Scientist: The binder covers a helical face of a gammaproteobacterial STAS domain-containing protein, where leucines and alanines lie among polar and charged side chains.

The target is: MTNRTSFSCGENLDIAHANSMHQRLQKSLQKSAVIELKADKVSKADTAGLQLLAALAIEVTRRGGHLIWKKPSDTLLTTAQQLGLSQALMLENT

The starting minibinder is: SEEVKRKLRILSLFEAYLFAYVLARDNGDEEGAEEIKEQMERFIERNLPEDDLRDFFEEAMKKAPTESVEEVHEPFERFKRREFLN

Predicted starting complex, target first:
């Protein structure tokens, strides 16, 4: 068992990728409650995509774990601020 | 304005709870889905002095058991467009 699991956010965080993202999130949560989010390539993000990640944060917290952010892109950080999700995504301690 | 920012934060966070509910349901986590539903009910009780927003959130919760994440999302985008363009 690993101490944490990596999850790559890819380039597009939007509703069109919700199903595949959901499946990958569930697999990550089965392996570990500590999830390392790689977000350096995010070039497009909308409300639904960030809310899927916020839902992950809710599930991880409910299971006693936490998120670790790896290189969140400027696009992701700006969009999260505009939507008021920075605190829910655990981005404010960076 | 600060009131607009607060309202947007409340809307965005509540929708994230709905997504978490739908994802728990779709993963077969019935106990987790019930916990999230209780968190949403407490969220409404603690944060919503406004009747319009409270009614909107309660209606969204009522529909969520049979909705996809896309169906949950669409009314929230419509509500934000109406609220912040007027």
């Amino acid at each position: 068992m690993t101490n944490r699991t990596s999850f790559s956010c890819g380039e597009n965080l939007d509703i069109a990728h919700a199903n595949s993202m959901h499946q990958r999130l569930q697999k990550s949560l089965q392996k570990s409650a500590v999830i390392e989010l790689k977000a350096d390539k995010v070039s497009k993000a909308d409300t639904a995509g960030l809310q899927l990640l916020a839902a992950l944060a809710i599930e991880v917290t409910r299971r006693g774990g936490h998120l670790i952010w790896k290189k969140p892109s400027d696009t992701l950080l700006t969009t999260a601020q505009q939507l008021g999700l920075s605190q829910a995504l655990m981005l404010e301690n960076t | 304005s600060e009131e607009v920012k607060r309202k947007l934060r409340i809307l965005s966070l509540f929708e994230a709870y709905l997504f978490a509910y739908v994802l728990a349901r779709d993963n077969g986590d019935e106990e987790g889905a019930e916990e999230i539903k209780e968190q949403m009910e407490r969220f409404i009780e603690r944060n919503l002095p406004e009747d319009d927003l409270r009614d909107f959130f309660e209606e969204a919760m009522k529909k969520a058991p049979t909705e996809s994440v896309e169906e949950v999302h669409e009314p929230f985008e419509r509500f934000k467009r109406r609220e912040f363009l007027n």

Colleague: All structures and binding outcomes here come from computation, not measurement. I mark the target's residues as such; the rest are the binder's.

Scientist: What do Leu8Lys and Ala16Gln do in the first helix?

Colleague: They bring a large predicted loss. Originally, Leu8 rests on target Leu83 and Ala16 on target Ala54. Polar replacements may suit those nonpolar partners poorly, but the variant cannot be placed reliably, so its contacts are unknown.

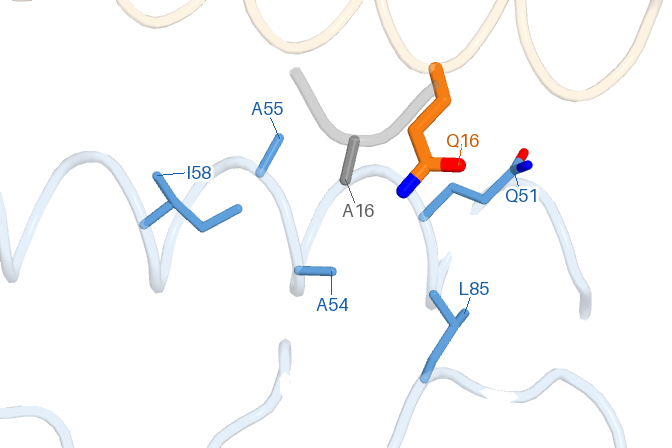
Ala16Gln near target Gln51, Ala54 and Ala55, with the old side chain gray, the new orange and target residues blue. These views use one predicted model apiece and draw its polar contacts as dashes; some don't hold up in repeat predictions, and the text doesn't count them.

Scientist: And Leu8Thr with Gly32Asp?

Colleague: Predicted affinity decreases. Thr8 still meets target Leu83. In the second helix, Asp32 forms a salt bridge with target Arg63 but approaches target Glu59, while Asp29 loses its bridge to target Arg62. Charge repulsion or threonine's smaller nonpolar surface could be responsible.

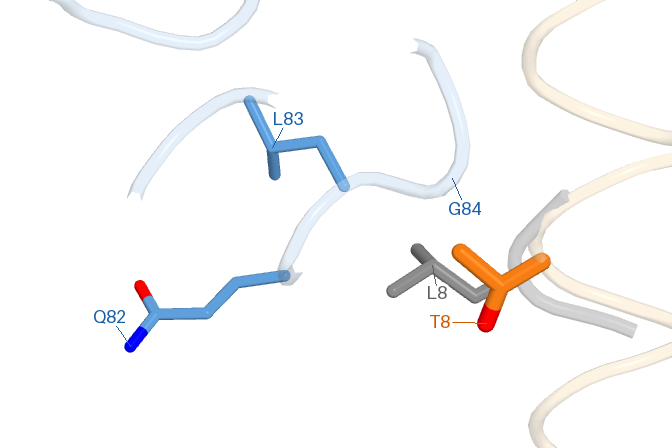
Leu8Thr beside target Gln82, Leu83 and Gly84.

Scientist: What about Val22Leu in the first helix?

Colleague: The modelled interaction gets much stronger, and this variant replaces the start as the incumbent. Valine has no steady contact, and leucine only grazes target His22. However, Leu23 gains packing against target Ala55, while Asn27 reaches target Gln30 and hydrogen-bonds to the backbone of target Gln26. The benefit may be indirect, through how the helix sits.

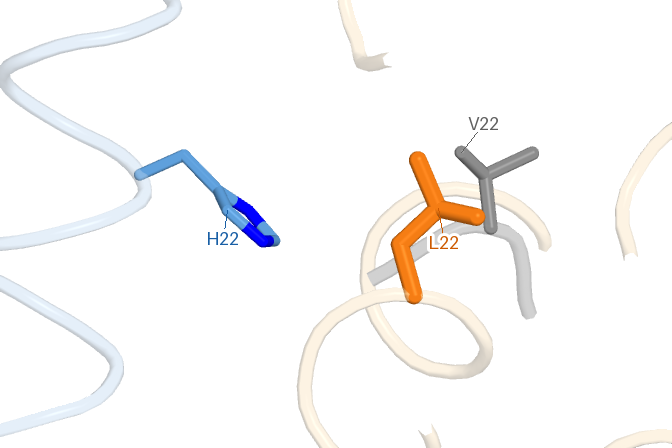
Val22Leu beside target His22.

Scientist: Does Phe19Tyr alter that incumbent's binding?

Colleague: Predicted affinity holds level. Either ring lies against target Gln51 and Leu52, and the hydroxyl finds no evident partner. Phe19 stays.

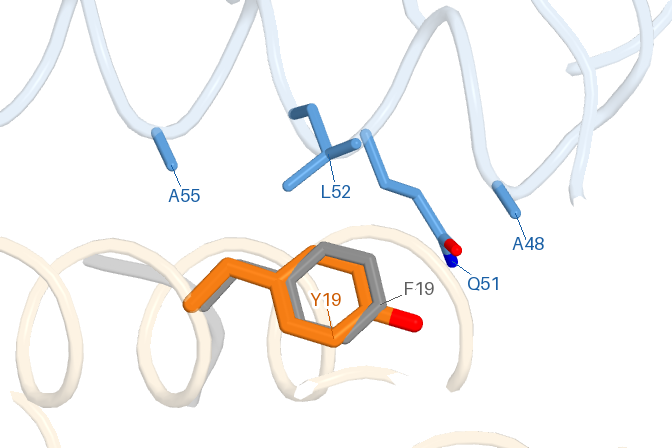
Phe19Tyr near target Gln51 and Leu52.

Scientist: How do Asp29Gln and Val69Ala fare?

Colleague: This variant is predicted to bind far more weakly. Neutralizing loop residue Asp29 removes salt bridges to target Arg62 and Arg63. Shortening Val69, in the fourth helix, removes packing against target His22 and Leu52. Asn27 loses hydrogen bonds too, and neither change can be singled out.

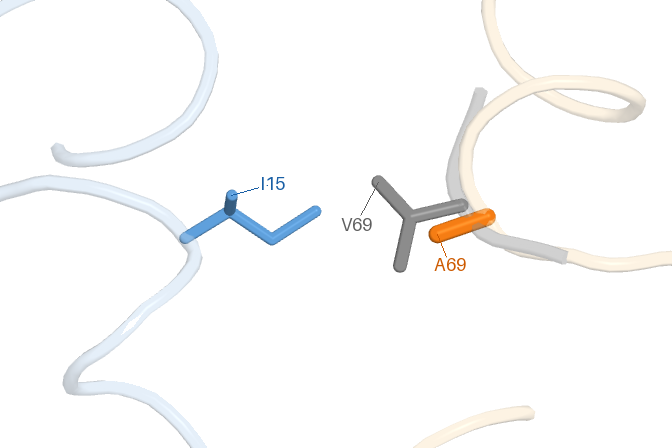
Val69Ala near target Ile15, with the old binder laid onto the new pose.

Scientist: And Glu35Ser with Glu77Gln?

Colleague: The prediction hardly moves, so neither is kept. In the second helix, Ser35 gives up glutamate's salt bridge to target Arg62, suggesting that bridge is dispensable. Position 77, in the fourth, loses only a glancing contact with target Thr47.

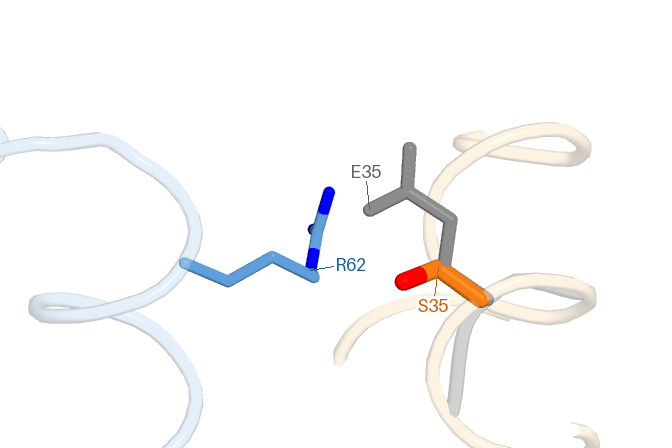
Glu35Ser beside target Arg62.

Scientist: What comes of Leu11Tyr with Phe19Leu?

Colleague: The modelled interaction gets weaker. Tyr11 loses leucine's faint contact with target Gln51. Leu19 still meets target Gln51 and Leu52, but may fill the space less well than a ring. Contacts also shift along the first helix, with Asn27 leaving target Gln30, so the cause is uncertain.

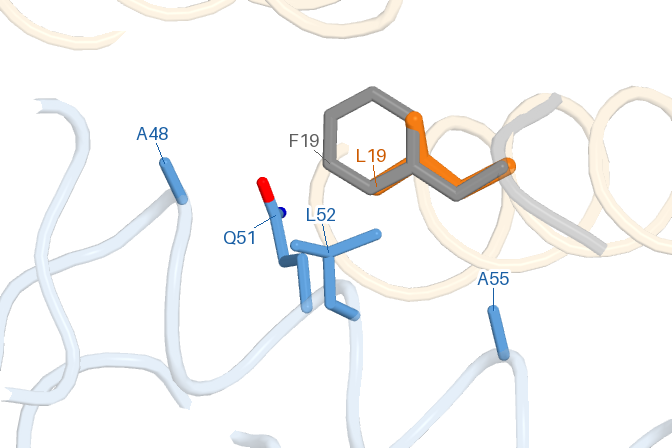
Phe19Leu near target Gln51 and Leu52.

Scientist: How about Ala16Ile with Asn27Thr?

Colleague: That is a predicted gain, and both join Leu22 in the incumbent. Where Ala16 meets only target Gln51, isoleucine also covers target Ala54 and Ala55. Thr27 trades hydrogen bonds with target Gln26 and Gln30 for one with target Arg63, and adds packing against target Leu29. Both changes put more nonpolar surface against the target, which plausibly helps, though their shares are unknown.

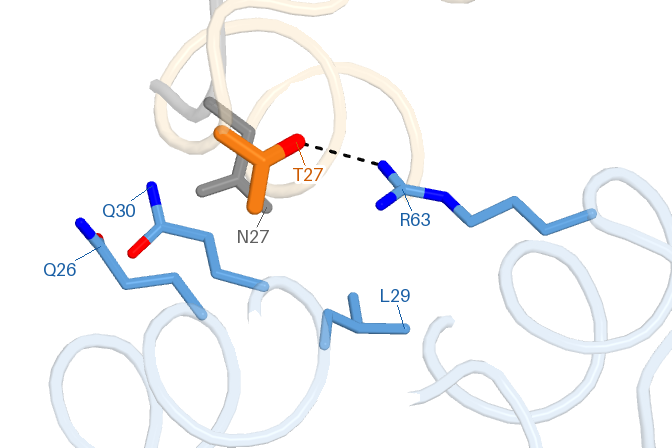
Asn27Thr among target Gln26, Leu29, Gln30 and Arg63.

Scientist: What does Glu35Gln do?

Colleague: Predicted binding is about the same, and Glu35 stays. The neutral amide loses the salt bridge to target Arg62, again suggesting that this position needs no charge.

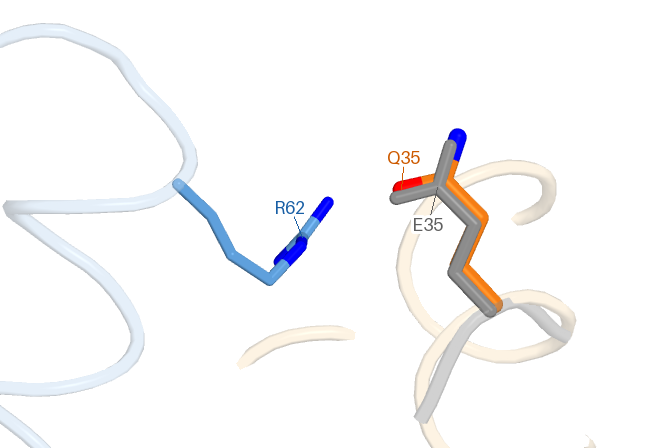
Glu35Gln beside target Arg62.

Scientist: And reversing a fourth-helix charge with Glu70Lys?

Colleague: There is no clear predicted gain or loss, so Glu70 remains. Lysine keeps the packing against target Ile15 and Asn19 and adds a hydrogen bond to the backbone of target Ala16. Either residue's backbone bonds to target Asn19, which may help explain the indifference to charge.

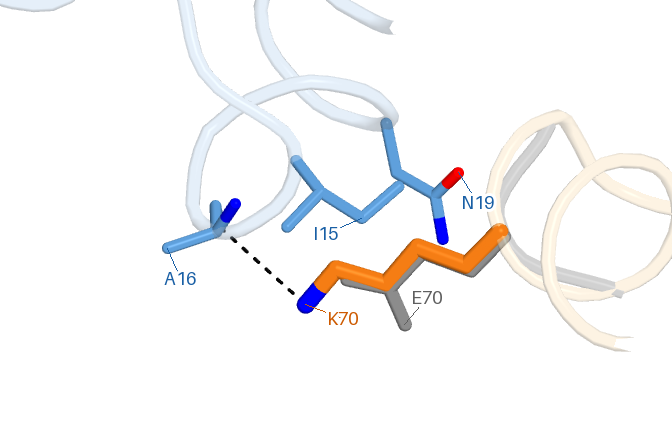
Glu70Lys near target Ile15, Ala16 and Asn19.

Scientist: What happens with Thr27Gln and His73Met?

Colleague: Predicted affinity decreases sharply. Gln27 adds hydrogen bonds to target Gln26 but leaves target Gln30. In the fourth helix, Met73 loses histidine's packing against target Ile15 and Ala48, and Ala20 and Leu23 shed contacts too. The extra hydrogen bonds apparently cannot repay the lost packing.

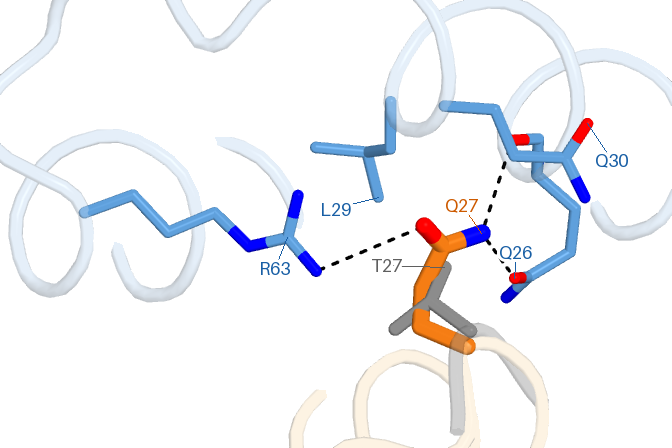
Thr27Gln among target Gln26, Leu29, Gln30 and Arg63.

Scientist: And Leu23Glu with Glu70Tyr?

Colleague: The pair gives a predicted loss. Leu23 nestles among target Leu25, Leu29 and Leu56; glutamate loses that packing, although it bonds to the backbone of target Leu56. A carboxylate probably suits this greasy patch poorly. Tyr70 also loses contact with target Asn19, so either change may contribute.

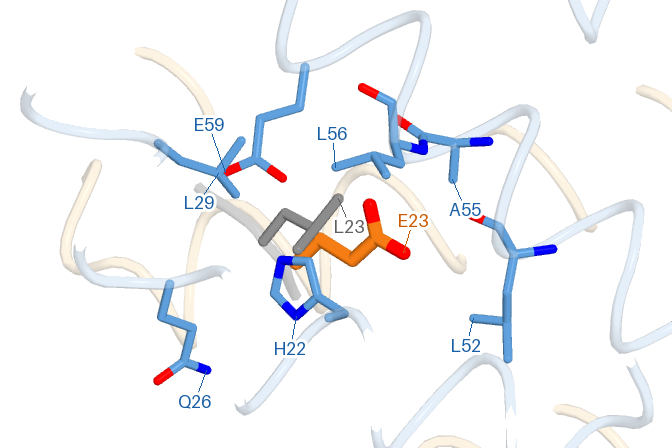
Leu23Glu near target His22, Leu29, Ala55 and Leu56.

Scientist: What if Ser68Asn accompanies Glu70Lys?

Colleague: The modelled interaction is essentially unchanged, and the incumbent stands. Loop residue Asn68 settles against target Asn19, which serine only brushes, and Lys70 again reaches target Ala16. Meanwhile Leu23 and Asp26 lose some packing, perhaps offsetting the additions.

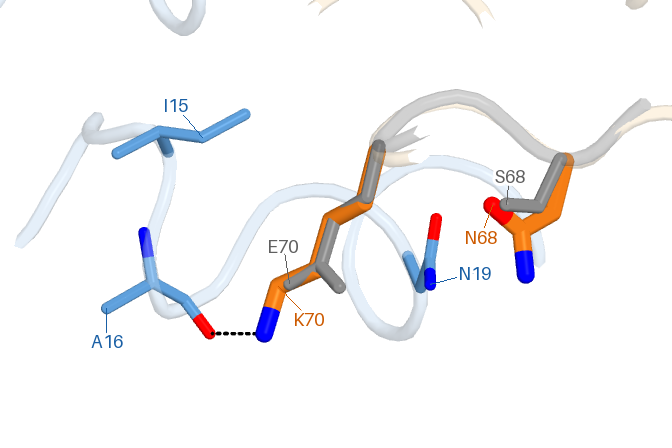
Glu70Lys and Ser68Asn near target Ile15, Ala16 and Asn19.

Scientist: And Ser68Asn with Ser12Gly?

Colleague: Predicted affinity is similar, so neither is adopted. Asn68 again meets target Asn19. In the first helix, Gly12 loses serine's side-chain hydrogen bond to target Gln51 but preserves the backbone one.

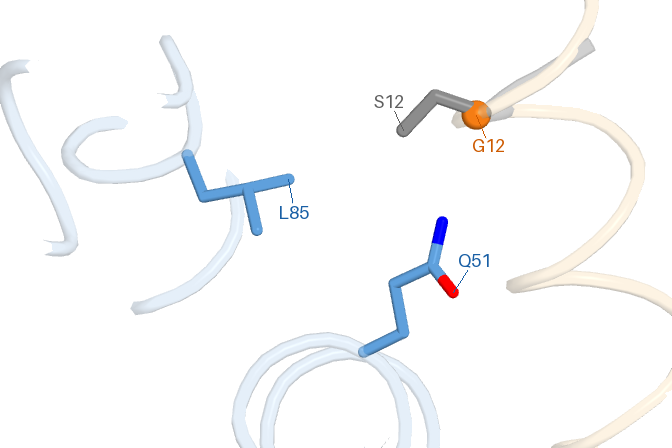
Ser12Gly near target Gln51 and Leu85.

Scientist: How does Ile36Met do with Ser68Asn?

Colleague: It is predicted to bind about as tightly as the incumbent, which stays. Position 36, in the second helix, shifts from target Arg62 to target Ile58, seemingly an even trade. Asn68 meets target Asn19, still without evident benefit.

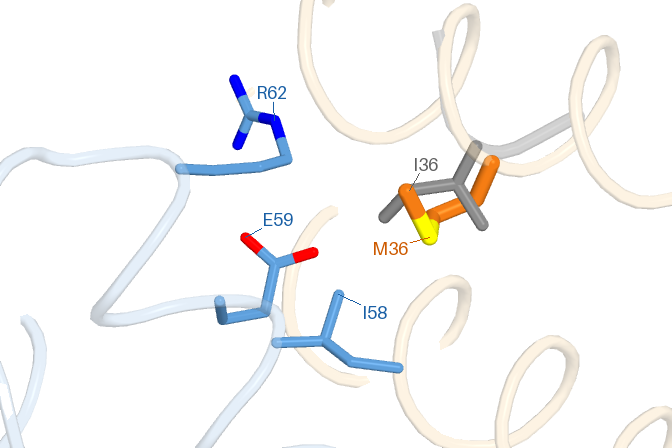
Ile36Met near target Ile58, Glu59 and Arg62.

Scientist: What about Ser12Gly alone?

Colleague: The prediction is level, and Ser12 is retained. The backbone bond to target Gln51 survives without the hydroxyl, so serine's side chain appears to contribute little.

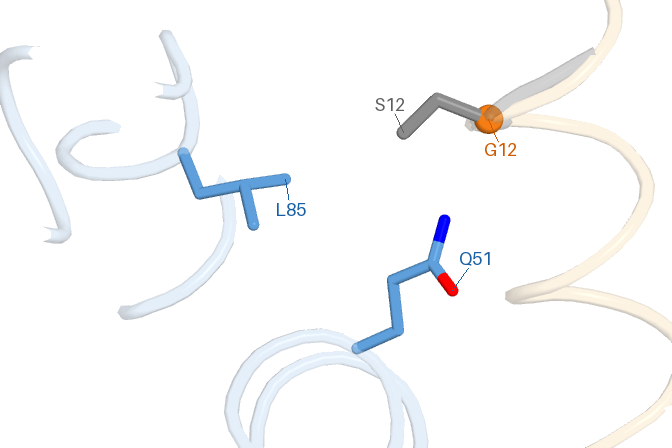
Ser12Gly beside target Gln51 and Leu85.

Scientist: And Ala24Ser in the first helix?

Colleague: Modelled binding stays much the same, so Ala24 remains. Serine hydrogen-bonds to target Glu59 and Arg62, whereas alanine only skims that charged patch. The new bonds may merely replace bonds to water.

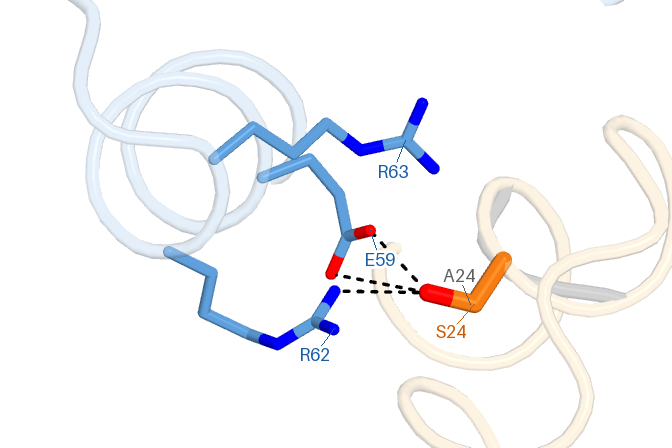
Ala24Ser near target Glu59, Arg62 and Arg63.

Scientist: What does Asp29Tyr do?

Colleague: The modelled interaction gets much weaker. Tyrosine leans on target Arg63 but cannot replace aspartate's salt bridges to target Arg62 and Arg63, and Ala20, Leu23 and Asp26 lose some packing. Consistent with the variant containing Asp29Gln, this suggests that a negative charge anchors the loop, despite nearby target Glu59.

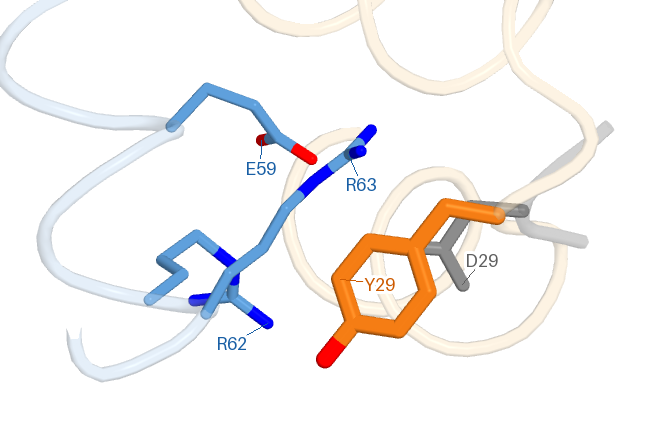
Asp29Tyr near target Glu59, Arg62 and Arg63.

Scientist: Which design comes out best overall?

Colleague: The one carrying Val22Leu, Ala16Ile and Asn27Thr. It is predicted to bind far more tightly than the start, with a confidently modelled interface.

Its sequence is: SEEVKRKLRILSLFEIYLFAYLLARDTGDEEGAEEIKEQMERFIERNLPEDDLRDFFEEAMKKAPTESVEEVHEPFERFKRREFLN

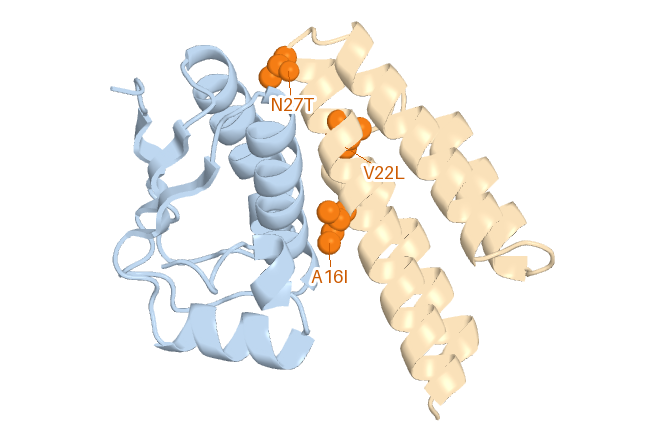
The whole final complex, with the target pale blue, the binder pale orange and side chains that differ from the start as orange spheres.

Scientist: So what does this target want from a binder?

Colleague: The predictions favor a largely nonpolar face on the first helix: Ile16 over target Ala54 and Ala55, an aromatic ring at 19 against target Gln51 and Leu52, Leu23 among the target's leucines, and compact Thr27 beside target Leu29. Leucine is preferred to valine at 22, despite little direct contact. In the loop, they favor Asp29 facing target Arg62 and Arg63, while Val69 and His73 supply packing from the fourth helix. Of these preferences, only those at 22 and 29 rest on isolated changes; the others are inferred from pairs and contacts.

Positions 12, 24, 35, 36 and 68 tolerate the changes described, and 70 accepts lysine, but extra hydrogen bonds alone bring no predicted gain. The predictions argue against removing the charge at 29 and, less certainly, against putting polar side chains at 16 or 23 or giving up the packing at 69 and 73.